The target is an AcrR family transcriptional regulator from Bacillales, and the sequence shown may be one domain of it.

Target: MPDDRQTEIERLNMHRLSNAESSRLTRTCIESALIALMQEKELQDISITEIVNHAGVSRTAYYRHYKSKEEILQSVMKEIVRKVVKAMKLQTPVHNSYDYWLRLFTAVHQHAERVQLLLRANFGEAILNEVTRRMLAPVSDYDAVSSYSAYFWGGAVYGVLLAWMRNGLLQSPEEMASICFQLVKGLSELRQ

Starting binder, a 64-residue minibinder: MSRVQRSLRRQLRRVERWYEENIEEVEELVDDEDVDEDDVDVMIRFLVFGVFLVLQKEFLKAVA

Every structure and every outcome here is computed: a structure prediction model judges how binding changes, and nothing has been measured in a lab.

How's binding affected by R45D, a replacement in the middle of the binder's second helix? Negatively, the prediction says. In the starting design, R45 lies against the target's M135, and its side chain hydrogen-bonds to that residue's backbone. D45 gives up both contacts and forms a salt bridge with the target's R134 instead. Elsewhere, the binder's R10 loses its salt bridge with the target's D141. Aspartate is much shorter than arginine, so the likely trouble is that one new charge pair doesn't make up for the lost hold on M135. The starting design remains the working design.

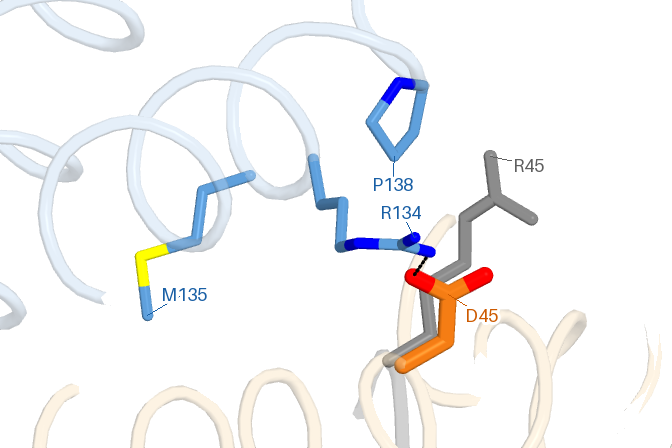
R45D in close-up, with the old side chain in gray, the new one in orange and the target's R134, M135 and P138 in blue. Each close-up shows one of several predicted models, with close polar atoms joined by dashes; the text counts only contacts that most of the models share.

How does S7D, near the start of the binder's first helix, alter the way the binder recognises the target? Recognition worsens, according to the model. S7 hydrogen-bonds to the target's D143 and rests against V145. D7 still reaches V145, but it now holds a negative charge close to D143, which is negative too. Repulsion between the two is the probable reason. The salt bridges from the binder's R10 and R14 to the target's D141 also vanish in this mutant. The replacement is dropped.

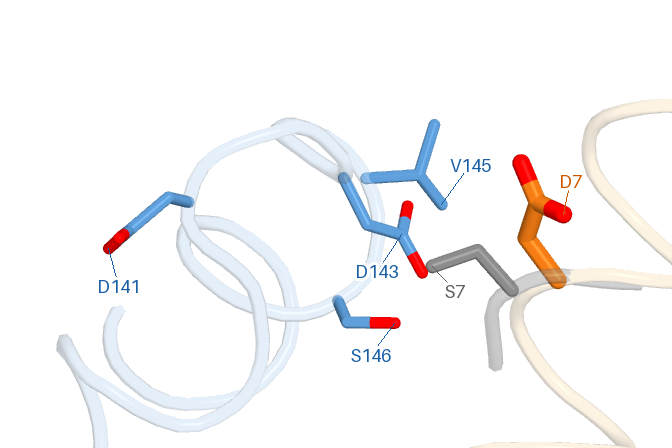
S7D in close-up, with the target's D141, D143, V145 and S146.

Does pairing V40F with L53I, both in the second helix, leave binding intact? Yes, and it's predicted to improve it. V40 touches only the target's K78, while F40 spreads over M77, K78 and V81. I53 settles against V94, which L53 only grazes. Some neighboring contacts go missing, including the one between the binder's L47 and the target's V85. The bigger aromatic ring at position 40 plausibly helps by covering more of the target's surface, though the two replacements are tested together and their shares can't be separated. Both are carried forward, so the working design now has F40 and I53.

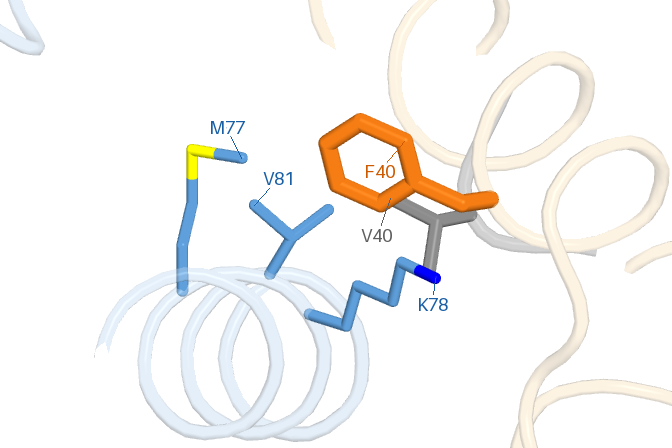
V40F in close-up, with the target's M77, K78 and V81.

Could you give me your best estimate of whether F40L plus V54P, again in the second helix, strengthens, weakens or preserves binding to the target? Weakens, by this estimate. L40 keeps K78 and V81 but loses M77. At position 54, valine touches the target's V94, S97, Y100 and W101, while proline keeps only S97 and Y100. Proline also fits poorly inside a helix, because its backbone has no hydrogen to offer the helix's own bonding pattern. That may be part of the problem, but the smaller side chain at position 40 could matter as well. The working design keeps F40 and V54.

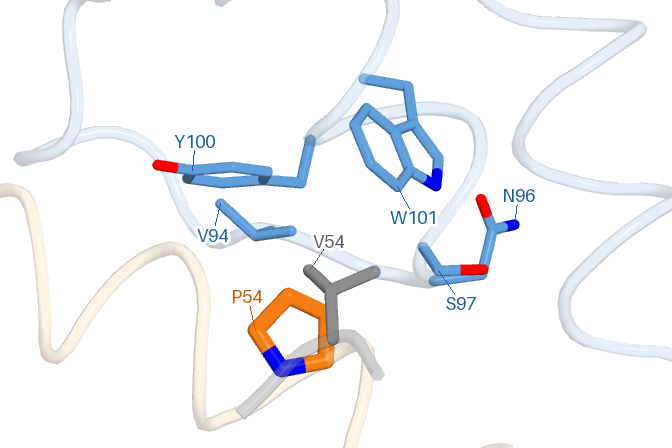
V54P in close-up, with the target's V94, N96, S97, Y100 and W101.

How's binding affected when the same V54P comes with E27I, in the first helix? Very negatively, in the model's view. E27 has no steady contact with the target, and I27 gains one, against Q91. P54 loses W101 but picks up N96. The binder's Y19 lets go of T92 and V94, and V35 lets go of R82. So a new greasy contact at position 27 doesn't rescue this mutant. Proline's poor fit in a helix is again a reasonable suspect, though E27I may share the blame. Neither replacement is kept.

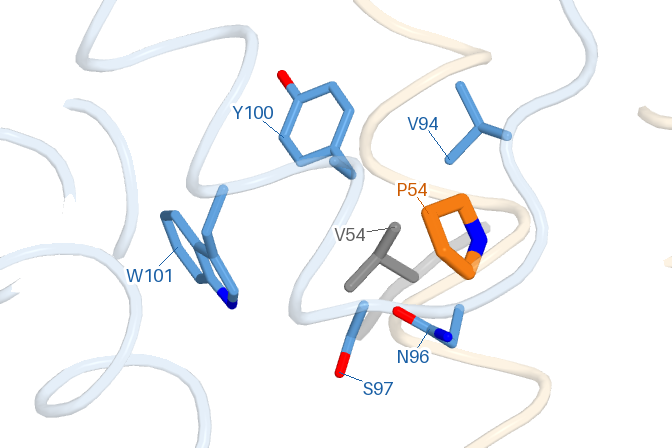
V54P in close-up, here from the mutant that also has E27I, with the target's V94, N96, S97, Y100 and W101.

How does changing two phenylalanines of the second helix to tyrosine, F52Y and F59Y, alter the way the binder recognises the target? Recognition worsens sharply, the model predicts. In the working design, F52 lies against the target's A150 and W153, and F59 against W153 too. The model can't settle on a reliable arrangement for the mutant, so there are no new contacts to compare. Tyrosine is phenylalanine plus a polar hydroxyl, and one or both of those hydroxyls may sit badly in such a greasy spot. The phenylalanines stay.

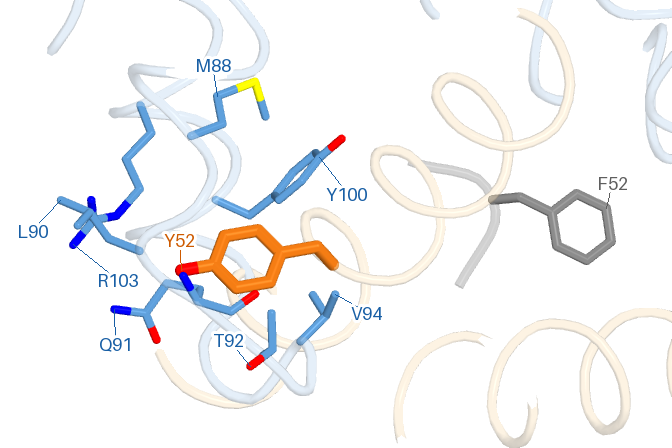
F52Y, with the mutant laid onto the earlier design's pose, beside the target's M88, L90, Q91, T92, V94, Y100 and R103.

Does V30K, late in the first helix, combined with A64L at the binder's very end, leave binding intact? No, it's predicted to impair binding. V30 touches the target's V85 and K86, and its backbone hydrogen-bonds to R82. K30 keeps the backbone bond but loses both side-chain contacts. L64 gains a backbone hydrogen bond to the target's R191. Since K86 and R82 are both positively charged, a lysine is probably unwelcome at position 30, although the pair can't tell us what A64L does alone. The working design is unchanged.

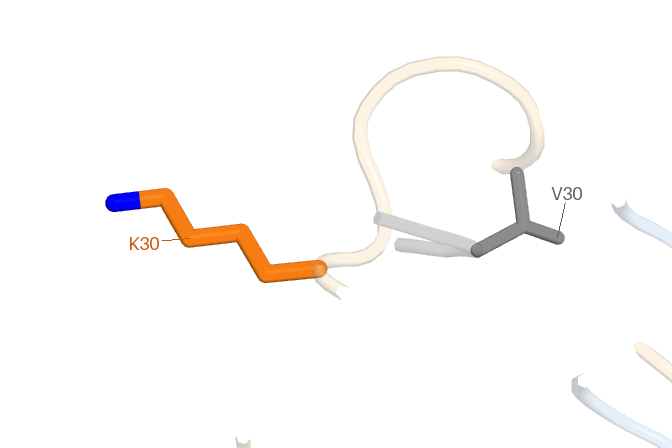
V30K, with the old binder laid onto the new pose; no target residue is close enough to be drawn.

Could you give me your best estimate of whether E27R, on its own in the first helix, strengthens, weakens or preserves binding to the target? Weakens, by this estimate, and by a lot. That's striking for a residue with no steady target contact to lose. The model has no trustworthy placement for this mutant, so contacts can't explain the drop. One possibility is charge: the target's K89 is nearby, and the replacement turns a negative side chain into a positive one. E27 stays.

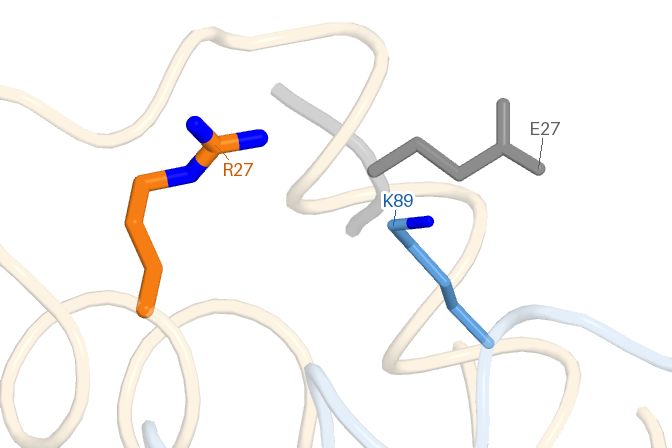
E27R, with the mutant laid onto the earlier design's pose, beside the target's K89.

How's binding affected by V4T, at the start of the first helix, together with V54I in the second? Positively, says the prediction. T4 keeps the contact with the target's V145, and I54 touches the same four residues as V54 did: V94, S97, Y100 and W101. Nearby, the binder's V35 gains K78 and L47 gains V85. Isoleucine is slightly larger than valine and just as greasy, so it may fill its spot a little better, but the contacts don't really account for the gain or say which replacement earns it. Both join the working design.

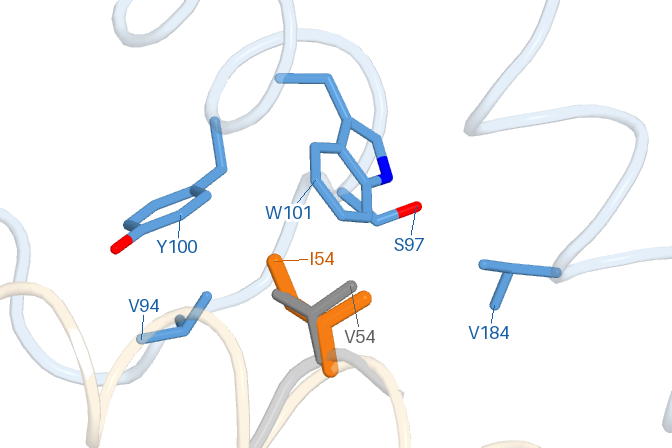
V54I in close-up, with the target's V94, S97, Y100, W101 and V184.

How does E20L, in the first helix, with L47V, in the second, alter the way the binder recognises the target? Recognition worsens, by the model's reckoning. L47 reaches the target's V84, V85 and M88, and its backbone bonds to Y100. V47 keeps the backbone bond and V85 but loses V84 and M88. At position 20, the contact moves from T92 to P93. The binder's I53 also comes away from V94. Valine's shorter side chain probably leaves part of the greasy surface uncovered, though E20L may contribute. Neither goes forward.

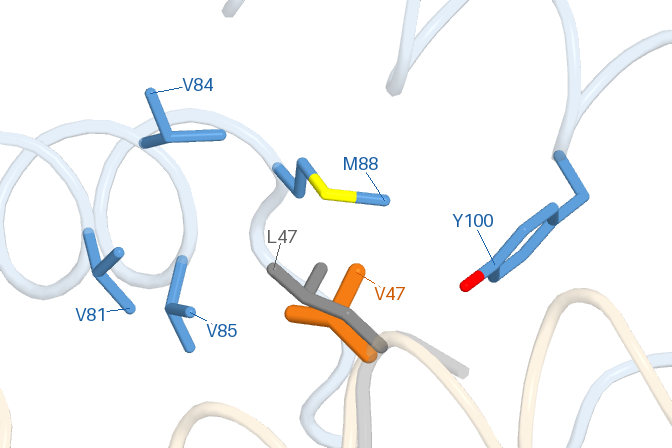
L47V in close-up, with the target's V81, V84, V85, M88 and Y100.

Does R3M, near the front of the first helix, with F46R, in the second, leave binding intact? No, the model expects it to impair binding badly. R3 makes only a fleeting contact with the target's D143, and M3 makes none that lasts. F46 sits against L90, and so does R46, so the contact survives while its character changes. Putting a charged side chain against a greasy leucine is the likelier cause, but losing the positive charge at position 3 can't be excluded. The working design keeps R3 and F46.

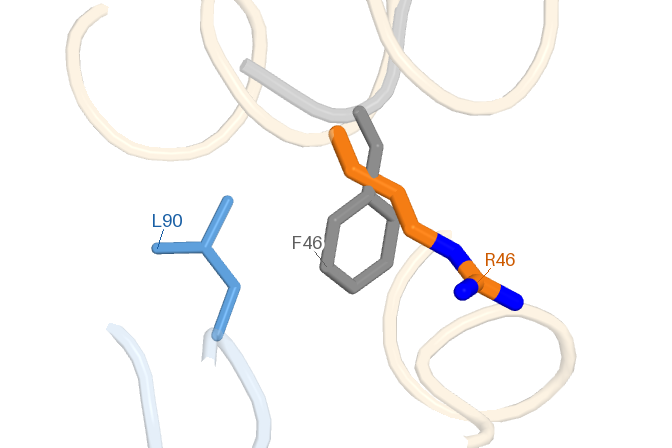
F46R in close-up, with the target's L90.

Could you give me your best estimate of whether R45E plus G50Y, both in the second helix, strengthens, weakens or preserves binding to the target? Weakens, by this estimate, and heavily. R45 rests against the target's M135, while G50 comes only lightly near V94 and Y100. The model offers no dependable pose for the mutant, so the new contacts are unknown. Glycine has no side chain and tyrosine has a large one, so crowding is a fair guess. R45E may hurt too, since R45D was also predicted to be worse. Both positions stay as they were.

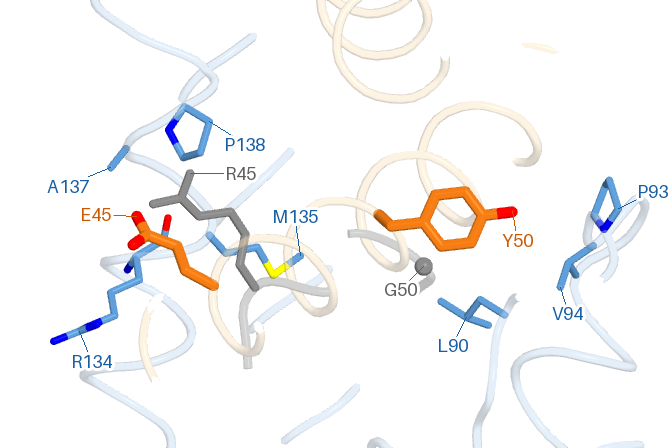
R45E and G50Y in close-up, with the target's L90, P93, V94, R134, M135, A137 and P138.

How's binding affected by M43I and L55N, one early and one late in the second helix? It isn't, really, as far as the model can tell. I43 keeps the contact with the target's R82 and adds V85. N55 stays against W153 but loses V184. The greasy contact gained at one position may offset the one lost at the other, though the pair can't prove it. With no predicted gain, the working design keeps M43 and L55.

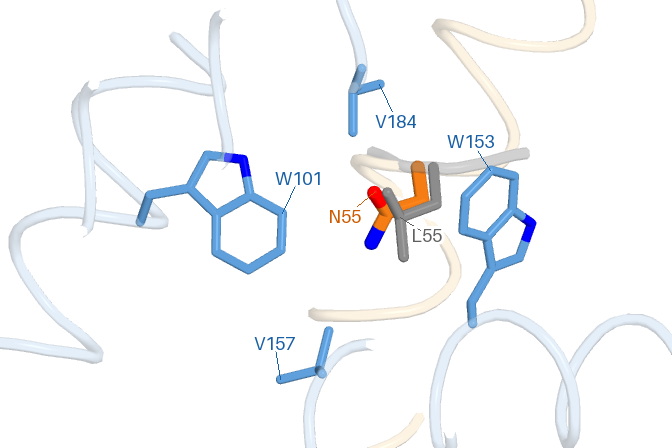
L55N in close-up, with the target's W101, W153, V157 and V184.

How does E33D, in the loop between the helices, with V51D, in the second helix, alter the way the binder recognises the target? Recognition worsens greatly, the prediction suggests. E33 forms a salt bridge with the target's R24. V51 touches Y100 and V157, and its backbone bonds to Y100. No reliable pose emerges for the mutant. E33D preserves the negative charge, whereas V51D puts a charge where a greasy side chain was, so V51D is the stronger suspect, though not a proven one. Both are discarded.

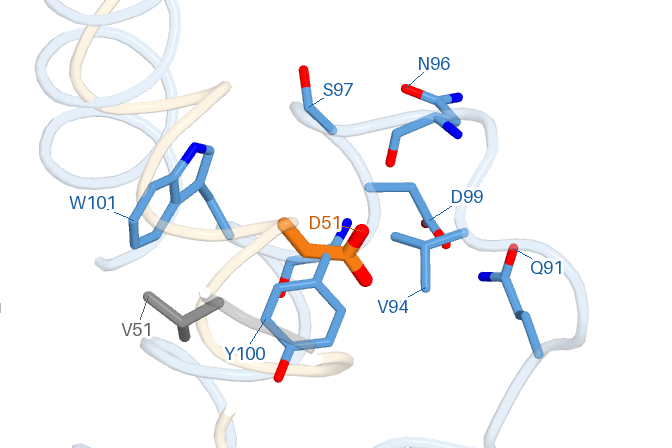
V51D, with the mutant laid onto the earlier design's pose, beside the target's Q91, V94, N96, S97, D99, Y100 and W101.

Does V26A, in the first helix, with E37R, at the start of the second, leave binding intact? No, it's predicted to impair binding severely. E37 forms a salt bridge with the target's K78. R37 loses it and brings its positive charge near the target's R134, which is positive as well. V26 has only a slight contact with V85, and A26 has none that holds. The reversed charge is the most natural explanation, with V26A as a possible accomplice. E37 and V26 remain.

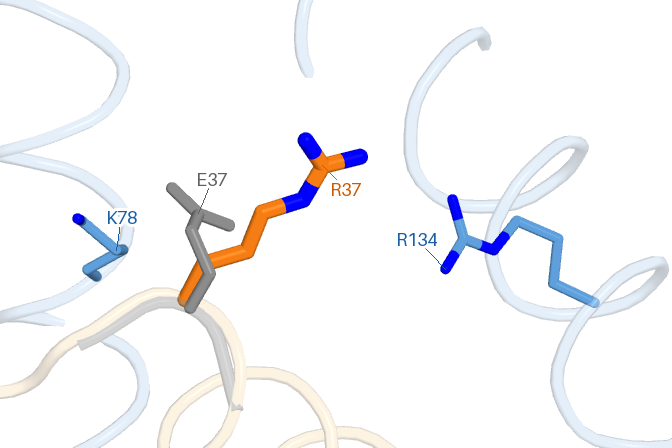
E37R in close-up, with the target's K78 and R134.

Could you give me your best estimate of whether F49G, alone in the second helix, strengthens, weakens or preserves binding to the target? Strengthens, by this estimate. The contacts wouldn't lead you to expect it: F49 lies against the target's M135 and L136, and G49 touches nothing steadily. Elsewhere, the binder's S7 gains a hydrogen bond to S146, Y19 reaches L90 and E58 reaches L187, while Q11 and R14 lose some of theirs. Perhaps removing the bulky ring lets the binder settle more favorably, but the contacts don't settle the matter. G49 enters the working design.

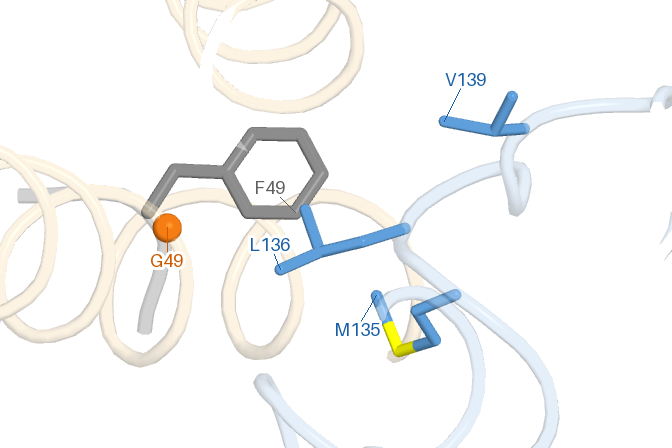
F49G in close-up, with the target's M135, L136 and V139.

How's binding affected by L29E, in the first helix, with G49V, in the second? Very negatively, by the model's estimate. L29 has a slight contact with the target's R82, and E29 has no lasting one. V49 makes a light contact with M135, where G49 makes none. The binder's Y19 loses L90, and K57 loses its hydrogen bond to the backbone of V94, but other contacts appear, so the tally doesn't explain so large a drop. Swapping a greasy leucine for a charged glutamate may matter, as may the added bulk at position 49. The working design is left alone.

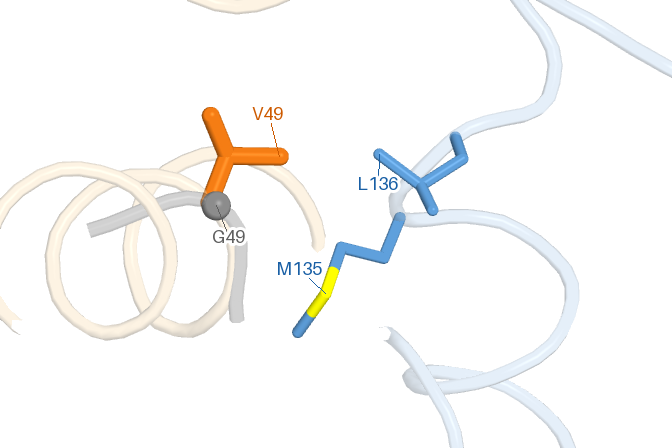
G49V in close-up, with the target's M135 and L136.

That leaves the design with V4T, V40F, F49G, L53I and V54I as the overall best, predicted to bind far better than the starting one.

Final binder: MSRTQRSLRRQLRRVERWYEENIEEVEELVDDEDVDEDDFDVMIRFLVGGVFIILQKEFLKAVA

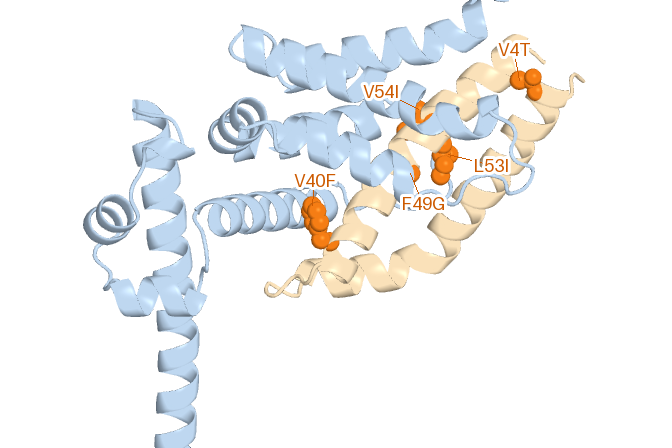
The whole final complex, with the target in pale blue, the binder in pale orange and the side chains that differ from the start as orange spheres.

So what does this target want from a binder? The predictions favor a second helix with a broad greasy face. F40 covers the target's M77, K78 and V81, I44 and L47 meet its valines, F46 lies against V85 and L90, and V51, F52, L55 and F59 gather around V157 and W153. Large, nonpolar side chains suit most of these places. The mutants that bring a charge to position 46 or 51, or a hydroxyl to 52 and 59, all fare much worse, though each carries a second replacement. Position 55 may be more forgiving, since asparagine there costs nothing overall when paired with M43I. At position 54, isoleucine looks acceptable and proline is best avoided.

Charge needs to match its surroundings. The binder's D31, E33 and E37 pair with the target's K86, R24 and K78, so negative side chains belong there. Near the target's D141 and D143, the binder does better with R10 and an uncharged S7; aspartate at position 7 is predicted to hurt by itself. Position 45 favors arginine over acidic residues, and position 27 favors keeping its glutamate, even without a steady contact. V30 is best left greasy, next to positive R82 and K86.

Finally, contact counting has limits. Glycine at position 49 is predicted to beat phenylalanine despite touching almost nothing, so a side chain that fills space isn't automatically one that helps.